The target is a carrier domain-containing protein from Polarella glacialis.

Target sequence: MAEDAQTTPGTEVQASPAAPPAGPTLEQLIEQITDIAGTLVGDEVASETPLMDAGLDSLAAVEFQNMLAKDFQGTSMPSTMMFDFPTAKEIATHLSTQLKGVHR

Starting binder sequence: NRGAFERIEEVLERIFPDDPNLQQLIAIFFEIYIKRGELDKALDLLEEILRRGLISVADYRELERLLREAYEEARRQ

A model of the two together, with the target as the first chain:
């Protein structure tokens, strides 16, 4: 009676069952936002670092928000975005909910 | 009766008449810095705008006065 030898149900390909999302993924949004911010800062920017602490000064932050508004037309970008969502991850999460109407 | 911040918005509208989003973003940054007691950051943003040649010296002086007035009003509350 040897029974416990099956500890490798290889499973894993946990593919998402649904069709692919219709808009950009959160990961794509994070990458796009960090790329834009990095261009303005002149260095790589981590997605969880507050952008204005990573070297994005106030006028550059204004320019950054205008560039995002052009890239994400049709979303609501509150003028307080840089203060309410200071990191790229937080901005991307906000934009993701606006583009898809996703509930949490 | 026009408060300092309303005057700031009017000046920005005159300076950037074709870019209302830029007007609003700059005004909001000024307002947030002032309300947080960070007058130095509000003035730094104004100086960056002047250094880029986006405003005249006369408009710079007017905005600086209005930012300082708004800062003093916020501190009295």
């Amino acid at each position: 009676m040897a029974e416990d030898a099956q500890t490798t149900p290889g499973t894993e390909v946990q593919a998402s069952p649904a069709a692919p999302p219709a808009g950009p993924t959160l990961e794509q949004l994070i990458e796009q936002i960090t790329d834009i911010a990095g261009t303005l800062v002149g260095d790589e920017v981590a997605s969880e670092t507050p952008l204005m602490d990573a070297g994005l000064d106030s006028l550059a932050a204004v320019e950054f928000q205008n560039m995002l508004a052009k890239d994400f037309q049709g979303t609501s970008m509150p003028s307080t975005m840089m203060f309410d969502f200071p990191t790229a991850k937080e901005i991307a999460t906000h934009l993701s909910t606006q583009l898809k109407g996703v509930h949490r | 009766n026009r408060g300092a911040f309303e005057r700031i918005e009017e000046v920005l509208e005159r300076i950037f008449p074709d870019d209302p989003n830029l007007q609003q973003l700059i005004a909001i940054f000024f307002e947030i810095y002032i309300k947080r007691g960070e007058l130095d950051k509000a003035l730094d943003l104004l100086e960056e705008i002047l250094r880029r040649g986006l405003i005249s010296v006369a408009d710079y002086r007017e905005l600086e006065r209005l930012l300082r007035e708004a800062y003093e009003e916020a501190r009295r509350q």

All structures and changes in binding described here are computed predictions rather than experimental observations.

## Variant 1: Y33I

Tyr33, on binder helix 2, hydrogen-bonds to target Ser58 and rests against both Ser58 and Phe83. Replacing it with isoleucine ranks far worse, and the starting design remains the parent sequence. No reliable binding pose emerges, plausibly because isoleucine has neither the hydroxyl nor the reach of tyrosine.

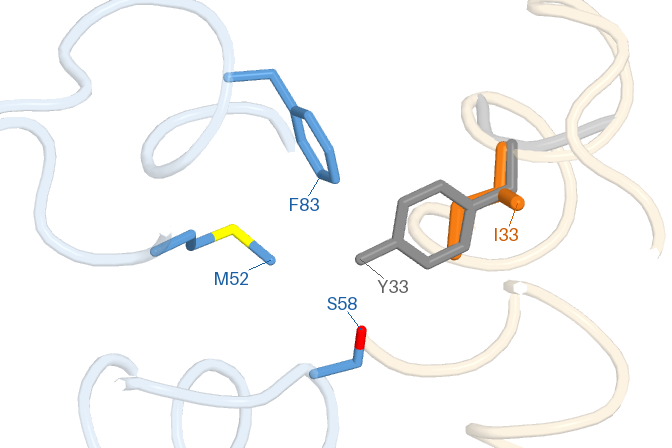
Y33I laid onto the parent's pose, with the old side chain gray, the new one orange, and target Met52, Ser58 and Phe83 blue. Here and below, any dashes link polar atoms that lie close in one sampled model; the text goes by what most predictions agree on, which may be fewer bonds.

## Variant 2: I28T

Ile28, also on binder helix 2, lies against the target's loop residues Ser79 and Thr80. Threonine here is predicted to be helpful, so I28T joins the parent sequence. Thr28 keeps both contacts and adds a hydrogen bond to Ser79. A side chain that is still beta-branched but carries a hydroxyl probably suits this polar loop better.

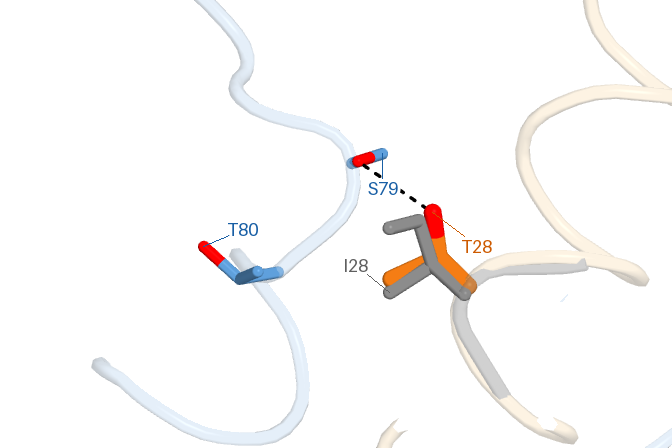
I28T beside target Ser79 and Thr80.

## Variant 3: F29L

Leucine replaces Phe29, which reaches from binder helix 2 to target Ser58, Ala61, Val62, Met82 and Phe83. The mutation is predicted to be very harmful. The binder can no longer be placed with confidence, suggesting that leucine, though hydrophobic, is too small or the wrong shape for this largely nonpolar pocket.

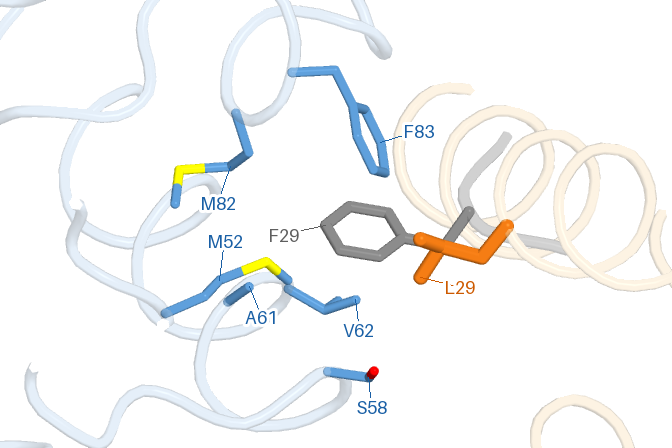
F29L among target Met52, Ser58, Ala61, Val62, Met82 and Phe83.

## Variant 4: F29Y

This mutation adds a hydroxyl to the binder's Phe29, in the same pocket between target Val62 and Phe83. It is predicted to be harmless but brings no gain, and the parent sequence keeps phenylalanine. Tyr29 touches the same target residues, so the shared aromatic ring seems to be what matters.

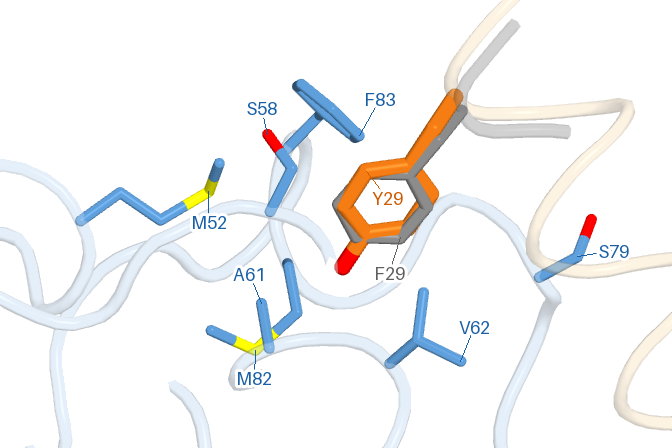
F29Y with target Met52, Ser58, Ala61, Val62, Ser79, Met82 and Phe83.

## Variant 5: I32M

Ile32 on binder helix 2 leans on target Phe83. With methionine in its place, the design ranks worse. Met32 still meets Phe83, and binder Arg36 now does too, so the contacts alone do not explain the drop. A flexible chain may fit less snugly than branched isoleucine.

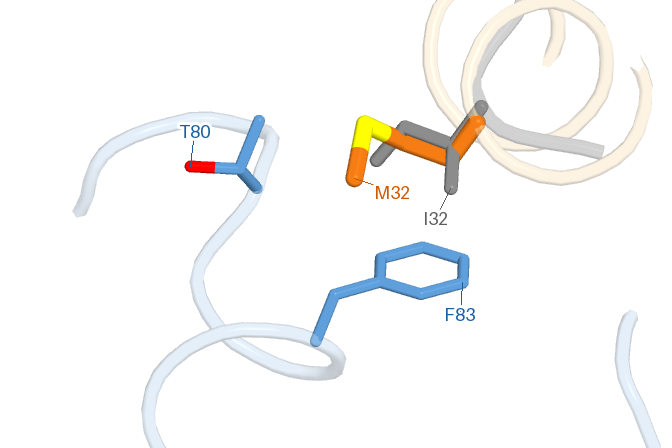
I32M next to target Thr80 and Phe83.

## Variant 6: R36E and R52F

Two binder arginines change together. Arg36 on helix 2 only grazes target Phe83, while Arg52 on helix 3 contacts target Leu59 and forms a salt bridge with Glu63. The pair ranks far worse and yields no dependable pose. Losing the salt bridge or making the binder more negative could be responsible, but the two mutations cannot be separated here.

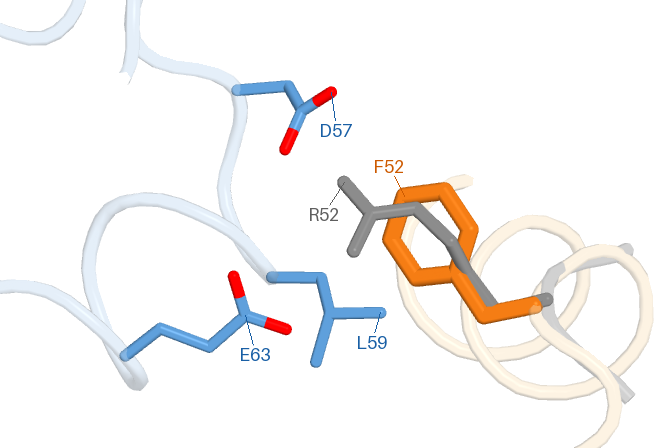
R52F laid onto the parent's pose, near target Asp57, Leu59 and Glu63.

## Variant 7: I32F

The binder's Ile32, a neighbor of target Phe83, becomes a phenylalanine itself. This is predicted to be harmful. Phe32 retains the contact and binder Phe29 gains one with target Met52, so no lost contact accounts for the result. Isoleucine's compact shape may simply sit better against the target's ring.

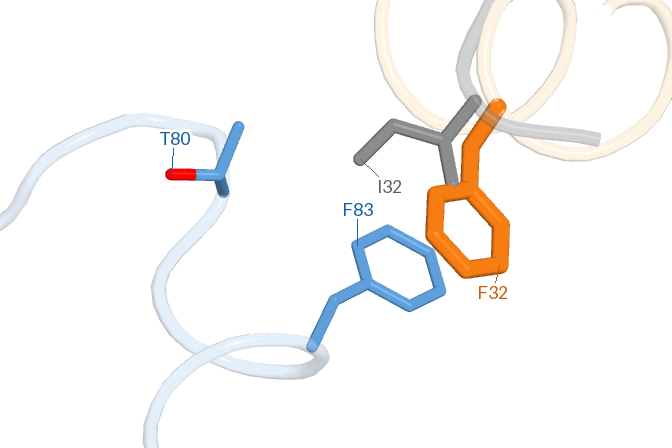
I32F alongside target Thr80 and Phe83.

## Variant 8: Y33A

Alanine removes the ring and hydroxyl through which binder Tyr33 engages target Ser58 and Phe83. The variant ranks far worse than the parent sequence. Its placement on the target is uncertain, as with isoleucine, which supports the idea that an aliphatic group cannot supply tyrosine's combination of packing and hydrogen bonding.

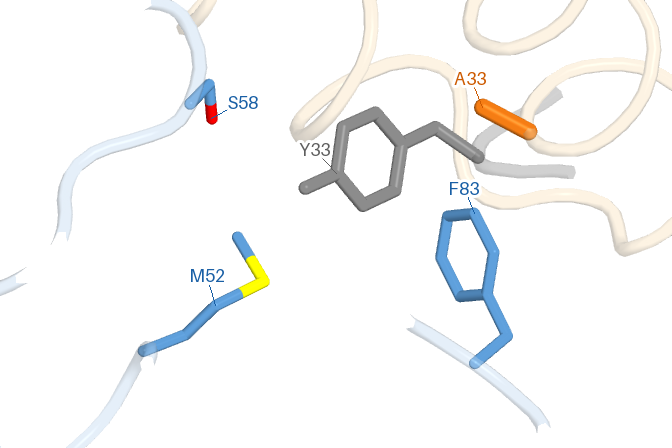
Y33A with target Met52, Ser58 and Phe83.

## Variant 9: L25Y and I32F

Leu25 on binder helix 2 touches target Val62, Gln65 and Ser79, and here it is mutated along with Ile32, which touches target Phe83. The combination is predicted to be very harmful.

Tyr25 keeps leucine's partners and adds target Asn66, while Phe32 stays on Phe83. Elsewhere in the binder, Phe29 picks up target Met52 and Tyr33 loses Phe83. Since I32F alone costs less, L25Y probably adds to the damage, perhaps because its bulk shifts the helix.

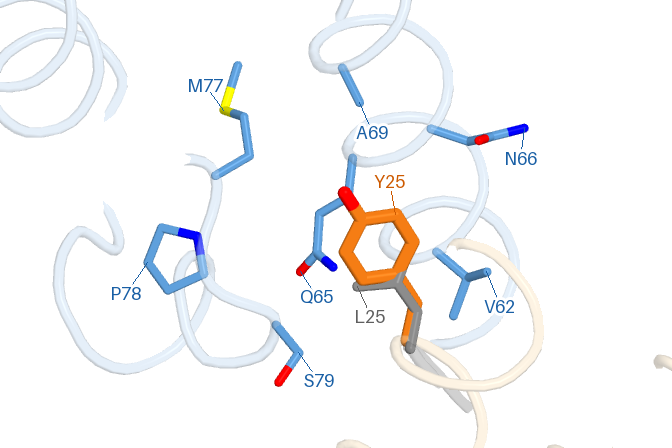
L25Y amid target Val62, Gln65, Asn66, Ala69, Met77, Pro78 and Ser79.

## Variant 10: I32G

Glycine strips away the side chain that binder Ile32 presents to target Phe83. The result ranks far worse, with no trustworthy pose. Glycine leaves nothing to cover the target's ring and also tends to destabilize helices, and either effect could contribute.

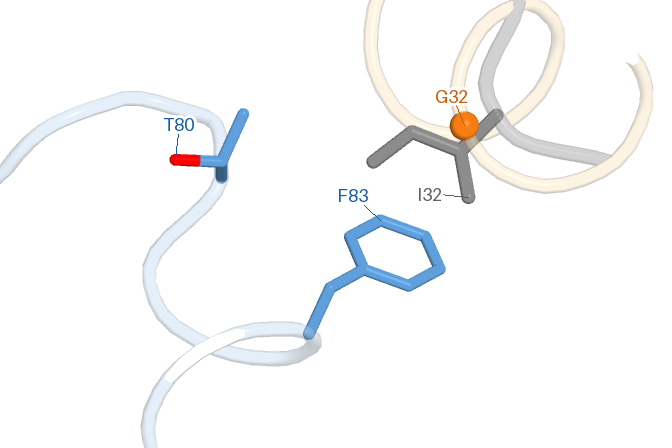
I32G near target Thr80 and Phe83.

## Variant 11: L54V

Leu54 sits in a binder loop and only brushes target Leu59. Shortening it to valine is predicted to be harmless, though the mutation is not carried forward. Val54 has no consistent contact with the target, so the original one probably contributes little.

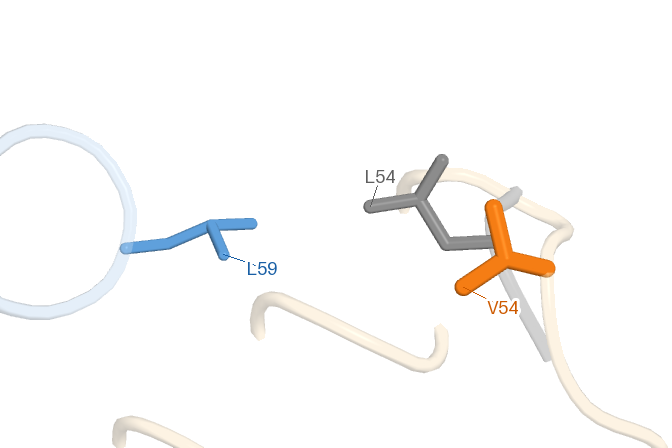
L54V with target Leu59.

## Variant 12: F29Q

Glutamine takes the place of binder Phe29, whose ring contacts target Ser58, Ala61, Val62, Met82 and Phe83. This variant ranks far worse. No convincing complex is predicted, likely because a flexible, polar amide is costly to bury among these mostly nonpolar residues.

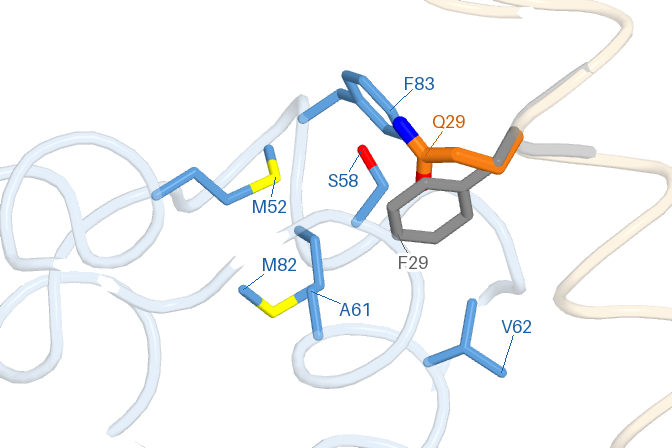
F29Q laid onto the parent's pose, among target Met52, Ser58, Ala61, Val62, Met82 and Phe83.

## Variant 13: L45F

On binder helix 3, Leu45 sits against Ser58 and Leu59 at the start of a target helix. Phenylalanine ranks better, and the parent sequence now carries both I28T and L45F. Phe45 keeps the same partners, while binder Phe29 gains target Met52 and binder Ile49 loses target Leu59. The broader ring may cover this patch more fully and slightly reseat the binder.

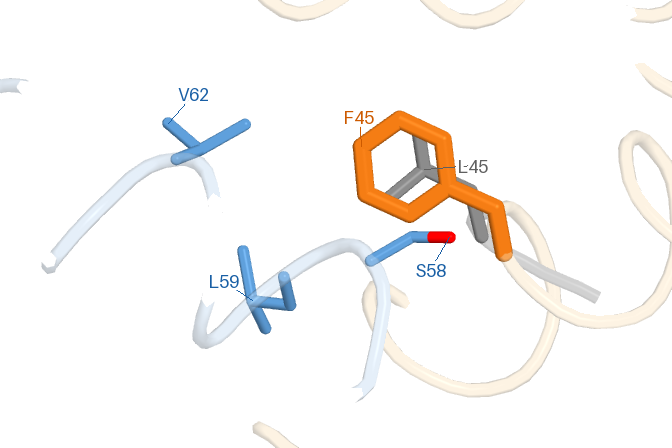
L45F beside target Ser58, Leu59 and Val62.

## Variant 14: F29L

Leucine is tried at binder position 29 in the updated parent sequence, where Phe29 touches target Met52, Ser58, Ala61, Val62, Met82 and Phe83. Once again it is predicted to be very harmful, and the pose is unresolved. The gain on helix 3 apparently cannot make up for an underfilled pocket.

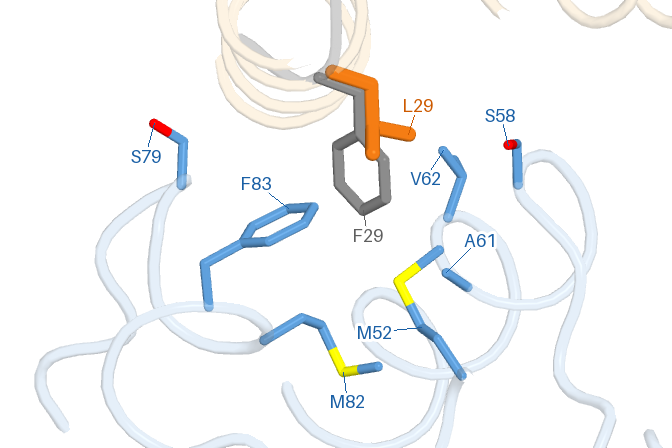
F29L with target Met52, Ser58, Ala61, Val62, Ser79, Met82 and Phe83.

## Variant 15: E10R and R52Y

Glu10 on binder helix 1 has no regular partner on the target, whereas binder Arg52 lies against target Leu59 and pairs with Glu63. Together these mutations are predicted to be helpful, and both enter the parent sequence.

Arg10 stays off the interface, and Tyr52 keeps the Leu59 contact without the salt bridge. That bridge is therefore dispensable here, which makes it a weaker explanation for variant 6. The tyrosine ring may suit Leu59, and Arg10 may act through overall charge or helix stability, but neither mutation is tested alone.

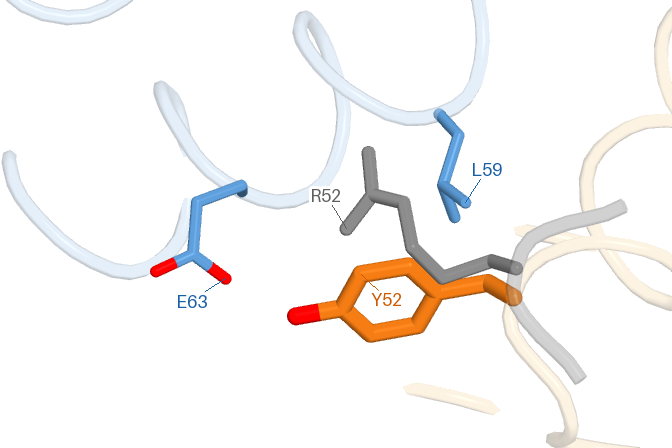
R52Y next to target Leu59 and Glu63.

## Variant 16: Y33D

In the current parent sequence, binder Tyr33 hydrogen-bonds to target Ser58 and contacts Phe83. Aspartate at this position ranks far worse. Asp33 makes no lasting contact with the target. Although it can accept hydrogen bonds, it is probably too short to reach Ser58, and it offers Phe83 little nonpolar surface.

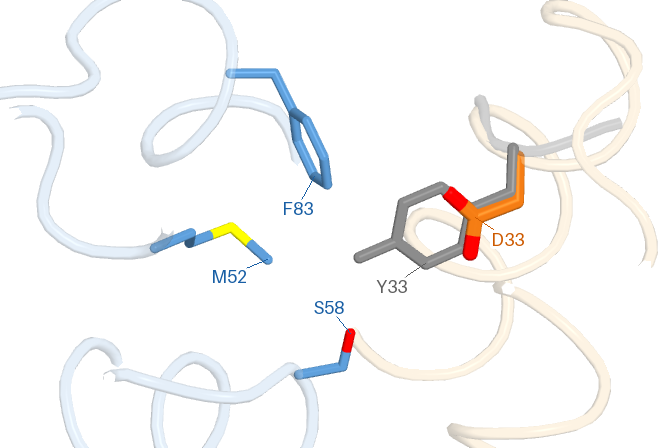
Y33D near target Met52, Ser58 and Phe83.

## Variant 17: E31R

This mutation reverses the charge of Glu31, which lies on binder helix 2 without steadily touching the target. The design ranks about the same, and the parent sequence is unchanged. Arg31 does not engage the target either, which likely explains why its charge matters so little.

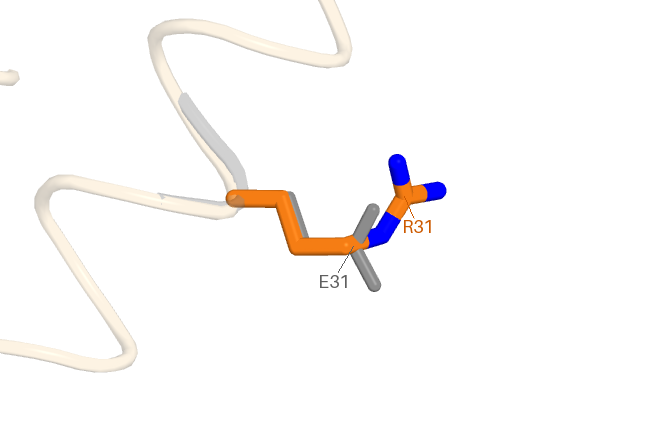
E31R, with no target residue close enough to be drawn.

## What the target wants

The best design overall is variant 15, which carries E10R, I28T, L45F and R52Y. It ranks far better than the starting design, and its interface is predicted with confidence.

Final binder sequence: NRGAFERIERVLERIFPDDPNLQQLIATFFEIYIKRGELDKALDFLEEILRYGLISVADYRELERLLREAYEEARRQ

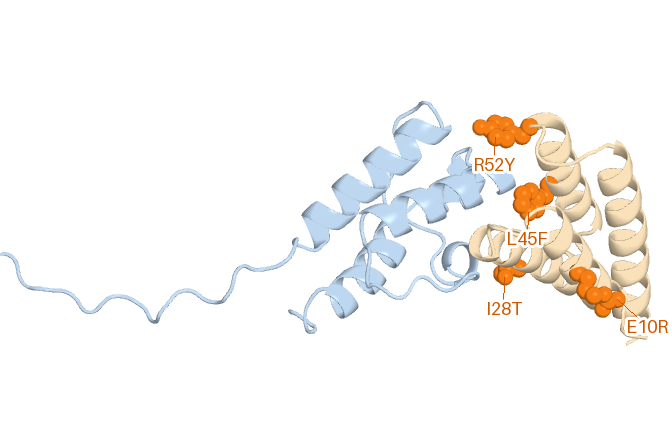
The final complex, with the target pale blue, the binder pale orange, and side chains that differ from the start as orange spheres.

The predictions favor an interface built around two aromatic residues on binder helix 2. Position 29 needs phenylalanine or tyrosine for the pocket around target Ala61, Val62, Met82 and Phe83, and tolerates neither leucine nor glutamine. Position 33 favors tyrosine, which spans target Ser58 and Phe83, over isoleucine, alanine or aspartate.

On the same helix, threonine is preferred at position 28, where it hydrogen-bonds to target Ser79. Isoleucine at 32 does better than methionine, phenylalanine and especially glycine. Leucine is the safer choice at 25, although tyrosine is tried there only alongside I32F. Binder Asn21 and Gln24 contact target Asn66 and Ser79, respectively, but their importance is untested.

Binder helix 3 covers target Leu59, and here the predictions favor phenylalanine at 45 and, together with E10R, tyrosine at 52. Binder Glu48 hydrogen-bonds to the backbone of Leu59 but sits near the like-charged target Asp57, a trade-off that no variant probes. The mutations tried at positions 31 and 54 make little difference. The main things to avoid are removing the ring at 29 or 33, replacing Ile32, and combining R36E with R52F.